# Substitutions in an antibody Fv designed against a MarR family regulator

The target was a MarR family transcriptional regulator from Bacillota, or possibly one domain of it: MSDLKFKEINLQKGQFTFLTRICENQGTNQIDLSNLLKVDKTTTTKAIQKLIEAGYIEKKRDDIDKRMWRLYPKEKALKTYTFIIEEENRNIQACINNFSEEEKKLVSKLIKKMRKNIENDWKEIKNF

The starting Fv comprised heavy-chain (HC) and light-chain (LC) variable domains: VH: DVQLVESGGGLVQPGGSRKLSCAASGFTFSKRNMHWVRQAPEMGLEWVAYIDFTGNVKYYGDTVKGRFTISRDNPKNTLFLQMTSLRSEDTAMYYCAREYETEDIKIPEFAYWGQGTSVTVSS VL: NIMLTQSPSSLAVSAGERVTMSCKSTQSLFDSIDKKNDLAWYQQKPGQSPKLLIYWASTRYSGVPDRFTGSGSGTDFTLTINSVQPEDLAVYYCHQGYSGFTFGGGTKLEIK

The two are predicted to dock like this:
Amino acid sequence: MSDLKFKEINLQKGQFTFLTRICENQGTNQIDLSNLLKVDKTTTTKAIQKLIEAGYIEKKRDDIDKRMWRLYPKEKALKTYTFIIEEENRNIQACINNFSEEEKKLVSKLIKKMRKNIENDWKEIKNF
Amino acid sequence: DVQLVESGGGLVQPGGSRKLSCAASGFTFSKRNMHWVRQAPEMGLEWVAYIDFTGNVKYYGDTVKGRFTISRDNPKNTLFLQMTSLRSEDTAMYYCAREYETEDIKIPEFAYWGQGTSVTVSS
Amino acid sequence: NIMLTQSPSSLAVSAGERVTMSCKSTQSLFDSIDKKNDLAWYQQKPGQSPKLLIYWASTRYSGVPDRFTGSGSGTDFTLTINSVQPEDLAVYYCHQGYSGFTFGGGTKLEIK
Repeated sequence: MSDLKFKEINLQKGQFTFLTRICENQGTNQIDLSNLLKVDKTTTTKAIQKLIEAGYIEKKRDDIDKRMWRLYPKEKALKTYTFIIEEENRNIQACINNFSEEEKKLVSKLIKKMRKNIENDWKEIKNF
Repeated sequence: DVQLVESGGGLVQPGGSRKLSCAASGFTFSKRNMHWVRQAPEMGLEWVAYIDFTGNVKYYGDTVKGRFTISRDNPKNTLFLQMTSLRSEDTAMYYCAREYETEDIKIPEFAYWGQGTSVTVSS
Repeated sequence: NIMLTQSPSSLAVSAGERVTMSCKSTQSLFDSIDKKNDLAWYQQKPGQSPKLLIYWASTRYSGVPDRFTGSGSGTDFTLTINSVQPEDLAVYYCHQGYSGFTFGGGTKLEIK
């Protein structure tokens, strides 16, 4: 991911993981997100608040259980998510040249897995 | 023009299954929460099910929980209600409904209703 | 579960008369965050789908005549029709959206 485009997105390293998971699990809540990412509640709360302040996501009260707040991406987040996925795909297309159709299907599955692992692990903190 | 058109009703035997559809037009369906509401003959209104605009968040009335499944196909602007293990008590007119929402107002109330589709559960 | 009790179950009046009907909730419908009562009124004319009349206890929905007035708060709510018209023949339902979704049993209005 280019430093220029990452700078334009204005995301801190840890926020990236929360953003992508909210885009993938629209309508999630803080507890489920914390469990999904294996991150404590305090860290999850802080990351959510920063994403709200930066205009990426919004909280909405649940329509049935008014004590619950649900998380939704705004358009800014969806555009950022699309860019991230396209960059990952571009890099991997160079790697899977000449793969069979079965190999490509398996790699697509594994790419999704790898992206989630990277977002969950320390590796997202490093330079991409 | 907001328009909601239900279909898929009819006569079904107790213990049977039926899938209702609601075709939506005149608004951005993929941005609106949707509901099913029913009315038994000569009776009042009963809320049945809710689905949020993403399709991920679903709730059911106690009388149908475990037997009915709400779903949506946002690309096709269609809401569904899959009914199973049907009982005589499920005999009703089934309406799909959209919540009231404007730029400034979002409330848990039904501003838009279809004409309904009738389901009769009888041997 | 929030229960809504409407009274009377039916009434008949002459055109031009004033009508009042009641909706009582087993729990307060006041949302302290939004500062609104999540109580609405619906009208269902014979053979038609329900129509939203009043939301937030007292706010008329778009196109609803000003003879329809909602009032009350907390657990006690009232719909008033000032000078009933022949076209007001309907069943009127109250509804709560505070915790889940519950309709009252309805009040049937007939015109003599």

The site consisted of target strand residues Lys60, Arg61, Trp69, Arg70 and Tyr72, together with loop residues Asn25 to Gly27, Asp62 to Lys66, and Met68. Binder residues are prefixed HC or LC, and unprefixed residues belong to the target. Numbering is sequential along each chain and follows no antibody scheme.

All structures and changes in binding were computed, and none was measured. Each variant was made from the template, the best design at that point.

## HC K106N

HC Lys106, in CDR-H3, formed a salt bridge with Asp63. Following K106N, predicted binding was enhanced, and the variant became the template. HC Asn106 only grazed Asp63, while HC Tyr50 gained packing against Ile64. A shorter, neutral side chain may have let this target loop settle more favorably.

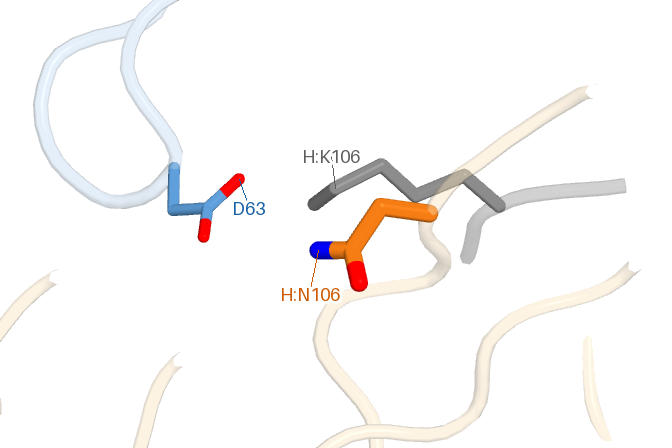
HC K106N is shown beside Asp63, with the old side chain gray, the new one orange and the target blue. The close-ups each come from a single predicted structure, whose polar contacts are dashed; the description keeps to bonds found in a majority of the models.

## HC N56G

HC Asn56, in CDR-H2, hydrogen-bonded to the backbone of Gln26. When introduced into the template, N56G severely impaired predicted binding. Glycine kept no stable contact with the target, suggesting that the amide had anchored this edge of the interface.

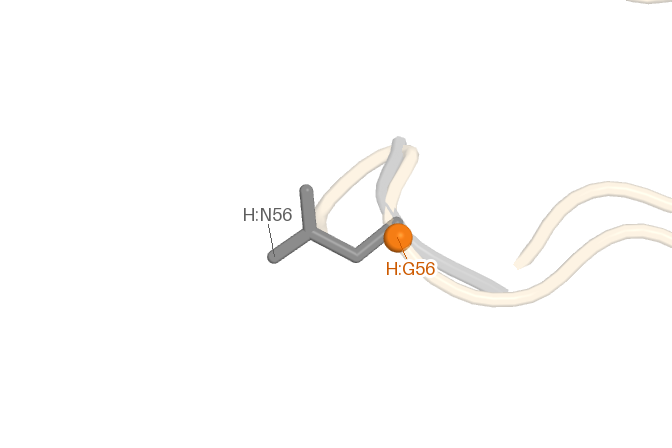
HC N56G is shown with the old binder laid onto the new pose.

## LC D31Y

LC Asp31, in CDR-L1, formed a salt bridge with Arg61. Under D31Y, modelled binding was far worse. The variant could not be placed reliably on the target, but a bulky, neutral ring was presumably a poor replacement for a carboxylate facing arginine.

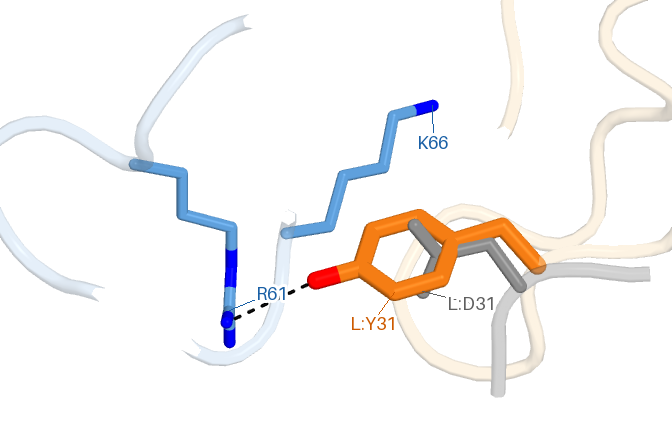
LC D31Y is shown with Arg61 and Lys66.

## LC I33V

LC Ile33, in CDR-L1, rested against Arg61. For the I33V variant, predicted affinity stayed about level, and the template was retained. Valine preserved the packing, so the extra carbon of isoleucine appeared dispensable.

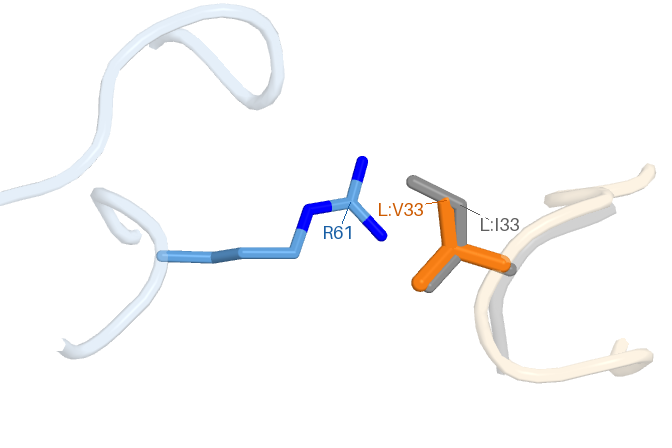
LC I33V is shown beside Arg61.

## HC V57Y and HC P108Y

HC Val57, in CDR-H2, packed against Gly27 and Arg70, and HC Pro108, in CDR-H3, against Asp63. Carrying V57Y and P108Y, the binder was predicted to interact much more weakly than the template. No dependable binding geometry emerged. Either ring might have crowded the interface, but their effects were not separated.

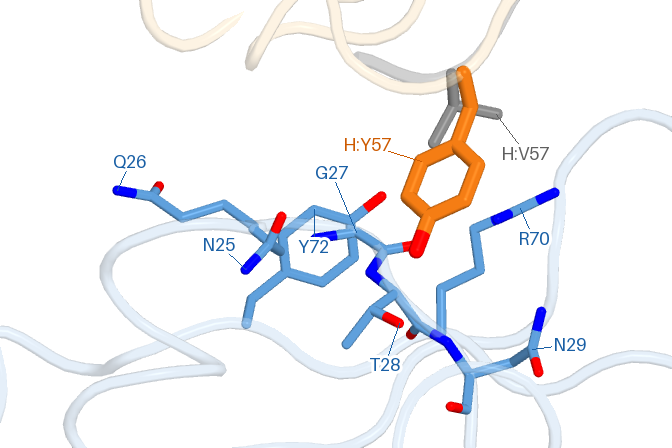
HC V57Y is shown on the earlier design's pose, with Asn25 to Asn29, Arg70 and Tyr72.

## HC Y59R

HC Tyr59, in CDR-H2, hydrogen-bonded to Asp62 and Arg70 and packed against Asp62 and Ile64. Following Y59R, computed binding was greatly reduced. The arrangement of the complex became uncertain. Arginine probably could not reproduce the combined packing and hydrogen bonding of the phenol, and may have been repelled by Arg70.

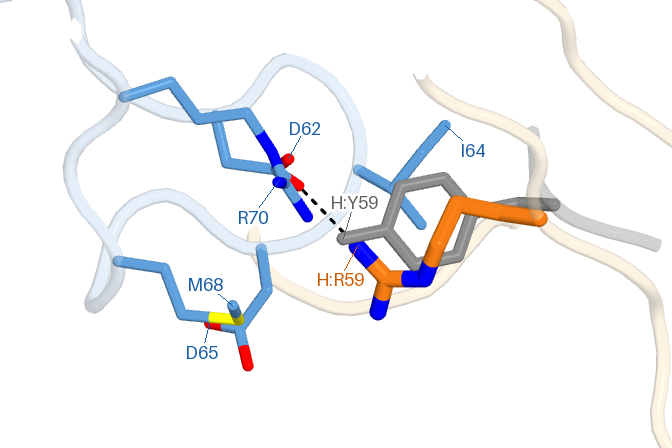
HC Y59R is shown with Asp62, Ile64, Asp65, Met68 and Arg70.

## LC S99D

LC Ser99, in CDR-L3, made only marginal contact with Ile64. When introduced, S99D strongly impaired predicted binding. No reliable structure was available to explain the loss, although bringing a charge near a hydrophobic side chain could have carried a desolvation cost.

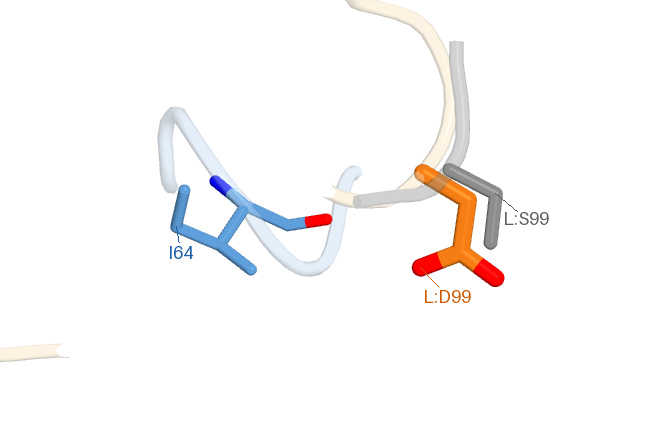
LC S99D is shown beside Ile64.

## HC D52P and HC Y59W

In CDR-H2, HC Asp52 hydrogen-bonded to Tyr72, while HC Tyr59 engaged Asp62, Ile64 and Arg70. Under D52P and Y59W together, modelled binding was far worse. The binder's position was poorly defined. Proline removed a hydrogen-bonding group and tryptophan enlarged the ring, and either could have disturbed the fit.

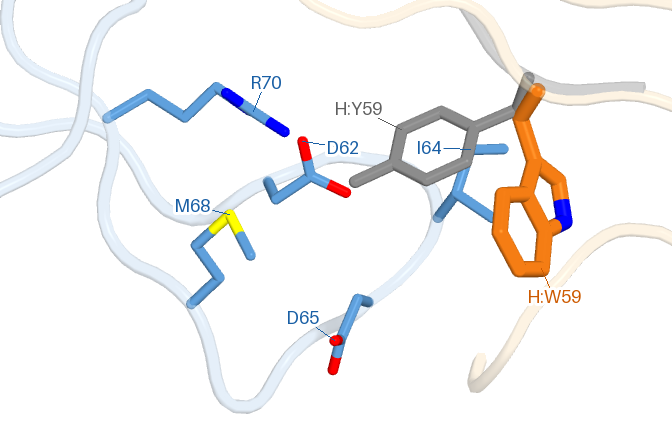
HC Y59W from the paired variant is shown on the earlier design's pose, with Asp62, Ile64, Asp65, Met68 and Arg70.

## HC F53R

HC Phe53, in CDR-H2, lay against Tyr72. For the F53R variant, predicted affinity fell relative to the template. Arginine kept the Tyr72 contact and formed a salt bridge with Glu58, but it also approached Lys60, and HC Tyr50 lost its packing against Ile64. The repulsion and lost packing plausibly outweighed the new ion pair.

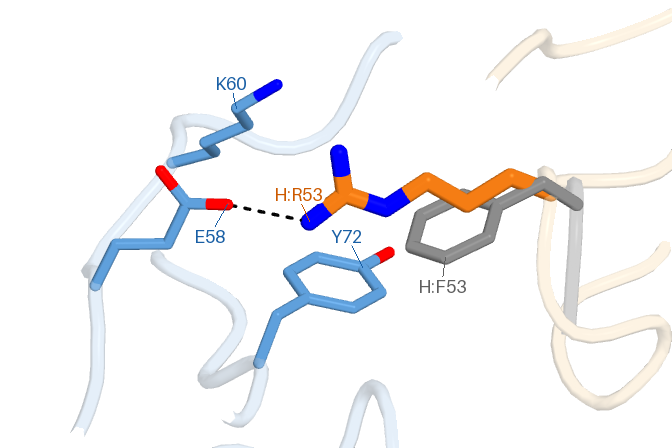
HC F53R is shown with Glu58, Lys60 and Tyr72.

## HC Y59W

HC Tyr59, which bridged Asp62 and Arg70 and lay against Ile64, was replaced by tryptophan with no accompanying substitution. Carrying Y59W, the binder formed a far weaker predicted interaction than the template. It again lacked a well-defined pose, so this substitution was damaging even without HC D52P. Aromatic character alone seemed insufficient, pointing to the size and hydroxyl group of tyrosine.

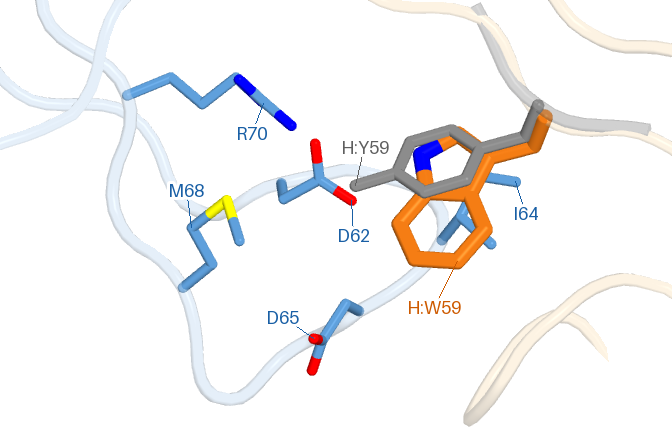
HC Y59W alone is shown on the earlier design's pose, with Asp62, Ile64, Asp65, Met68 and Arg70.

## HC N106R and LC I33N

HC Asn106 lightly touched Asp63, and LC Ile33 packed against Arg61. Following HC N106R and LC I33N, predicted binding was reduced. HC Arg106 restored a salt bridge to Asp63 and LC Asp31 gained one to Lys66, but LC Asn33 scarcely reached Arg61. The lost packing, the return of a long cation to HC position 106, or both could have been responsible.

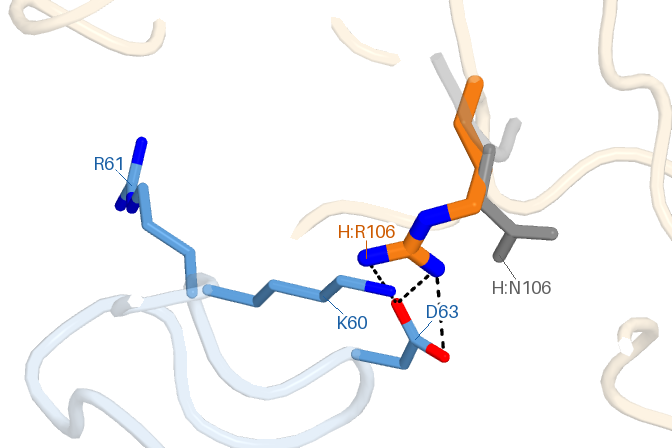
HC N106R is shown with Lys60, Arg61 and Asp63.

## HC E99F and LC Y98L

HC Glu99, in CDR-H3, held a negative charge close to Asp63, and LC Tyr98, in CDR-L3, brushed Lys66. When introduced together, HC E99F and LC Y98L improved predicted binding, and both entered the template. HC Phe99 packed against Asp63, LC Leu98 remained peripheral to Lys66, and the backbone of LC Gly97 gained a hydrogen bond to Lys66. Relief of charge repulsion was a plausible contributor, although neither substitution was tested alone.

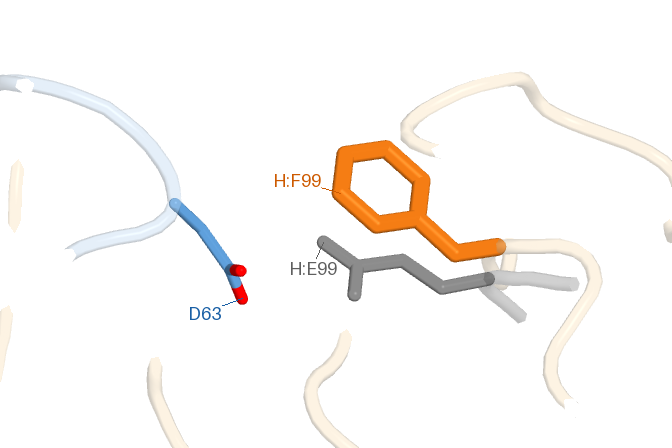
HC E99F is shown beside Asp63.

## HC V57L

HC Val57 sat against Gly27 and Arg70. Under V57L, computed binding was much worse. Leucine made only glancing contact with Asp63 and Tyr72. HC Asp52 and HC Phe53 lost their hold on Tyr72, as did HC Thr54 on Gln26. Meanwhile, LC Asp31 and the LC Leu98 backbone gained bonds to Lys66, and LC Ile33 met Trp69. The longer side chain may have tilted the Fv away from its CDR-H2 contacts and toward the light chain.

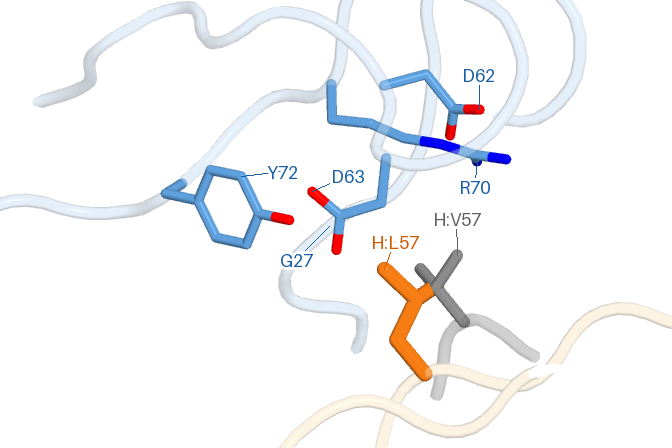
HC V57L is shown with Gly27, Asp62, Asp63, Arg70 and Tyr72.

## LC F101T

LC Phe101, in CDR-L3, packed against Ile64. For the F101T variant, predicted affinity rose, and the substitution was carried forward. Threonine hardly touched Ile64, so the contacts did not explain the gain. A smaller residue may have left more room for the target loop.

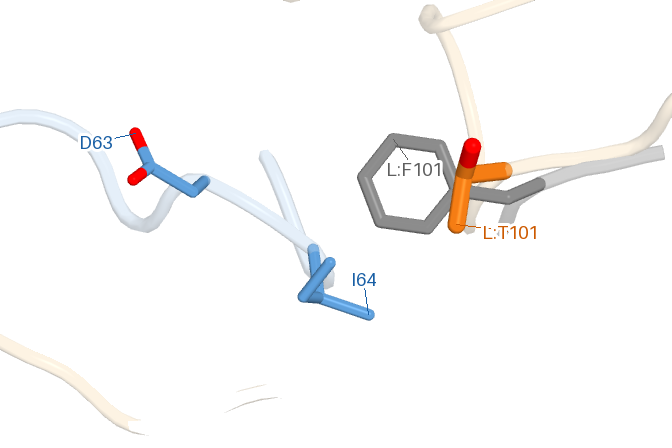
LC F101T is shown with Asp63 and Ile64.

## LC G97S

LC Gly97, in CDR-L3, hydrogen-bonded to Lys66 through its backbone. Carrying G97S, the binder roughly matched the template in predicted affinity, and glycine was retained. Serine made the same bond, consistent with a contact that needed no side chain.

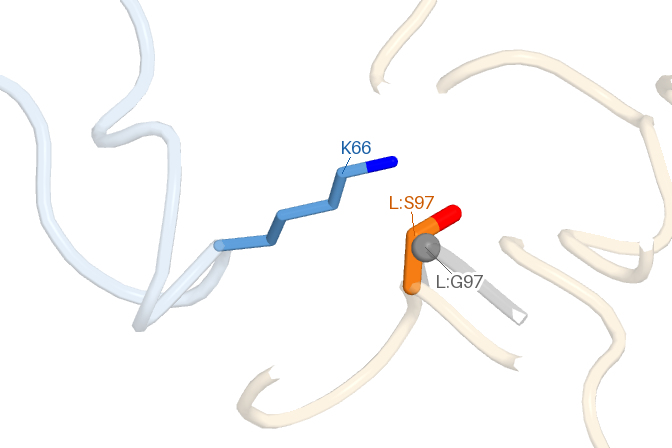
LC G97S is shown beside Lys66.

## HC F99L and LC D31S

HC Phe99 lay against Asp63, and LC Asp31 paired with Arg61. Following HC F99L and LC D31S, modelled binding was reduced. HC Leu99 had no persistent target contact, and LC Ser31 only skimmed Arg61. Loss of the salt bridge was a likely cause, in keeping with LC D31Y, but was not isolated.

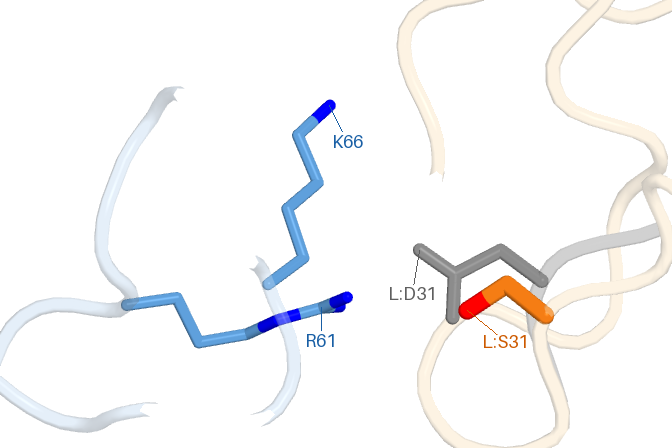
LC D31S is shown with Arg61 and Lys66.

## HC F99A and HC E109Q

In CDR-H3, HC Phe99 packed against Asp63, whereas HC Glu109 had no stable target contact. When introduced together, F99A and E109Q had essentially no effect on predicted binding and were not adopted. Neither new residue steadily engaged the target. Unless E109Q masked a loss, the ring at HC position 99 was dispensable, suggesting that the absence of glutamate mattered more there than packing.

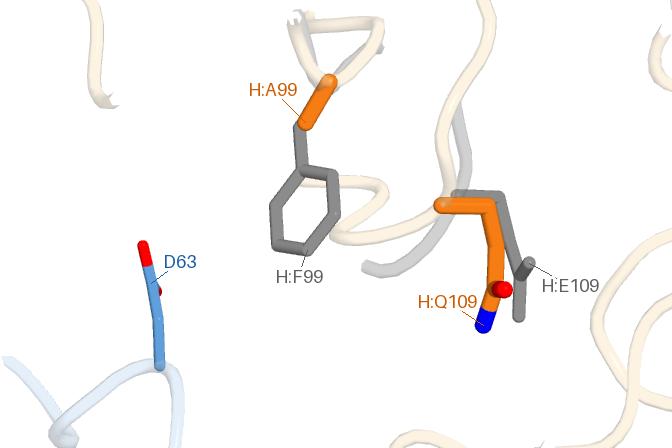
HC F99A and HC E109Q are shown with Asp63.

## The resulting design and the preferences of the site

The best design combined HC E99F, HC K106N, LC Y98L and LC F101T: VH: DVQLVESGGGLVQPGGSRKLSCAASGFTFSKRNMHWVRQAPEMGLEWVAYIDFTGNVKYYGDTVKGRFTISRDNPKNTLFLQMTSLRSEDTAMYYCARFYETEDINIPEFAYWGQGTSVTVSS VL: NIMLTQSPSSLAVSAGERVTMSCKSTQSLFDSIDKKNDLAWYQQKPGQSPKLLIYWASTRYSGVPDRFTGSGSGTDFTLTINSVQPEDLAVYYCHQGLSGTTFGGGTKLEIK

Its predicted binding was far better than that of the starting Fv, and its interface was modelled with confidence. LC Gly100 shared a backbone hydrogen bond with Ile64, while HC Glu101 placed a potentially unfavorable charge near Asp63.

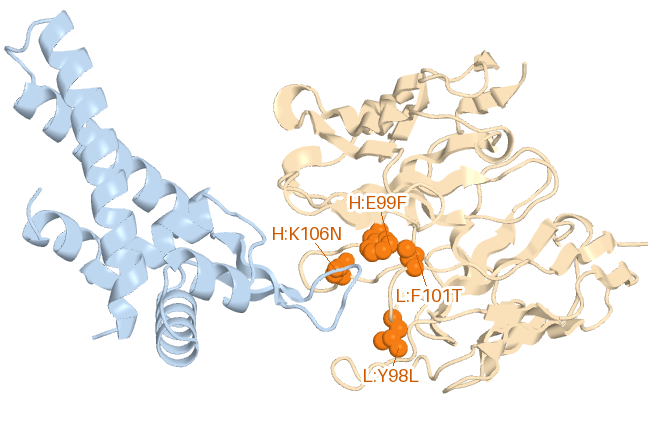
The final complex is shown with the target pale blue, the binder pale orange and the substituted side chains as orange spheres.

The predictions favored an intact CDR-H2, with tyrosine at HC 59 for Asp62, Ile64 and Arg70, compact valine at HC 57 for Gly27 and Arg70, asparagine at HC 56 for the Gln26 backbone, and phenylalanine over arginine at HC 53 for Tyr72. HC Asn33 and HC Tyr50 hydrogen-bonded to Asp63 but were never varied. In CDR-L1, Arg61 was best served by aspartate at LC 31 and isoleucine or valine at LC 33. The untested LC Asp34 and LC Asp38 added salt bridges to Arg61 and Lys66, respectively.

Around Asp63 and Ile64, the favored designs had neutral residues at HC 99 and HC 106, serine at LC 99, and threonine in place of phenylalanine at LC 101. The predictions argued against enlarging HC 57, replacing HC Tyr59, removing the acid at LC 31 or adding one at LC 99, and accepting a new salt bridge at the expense of existing packing.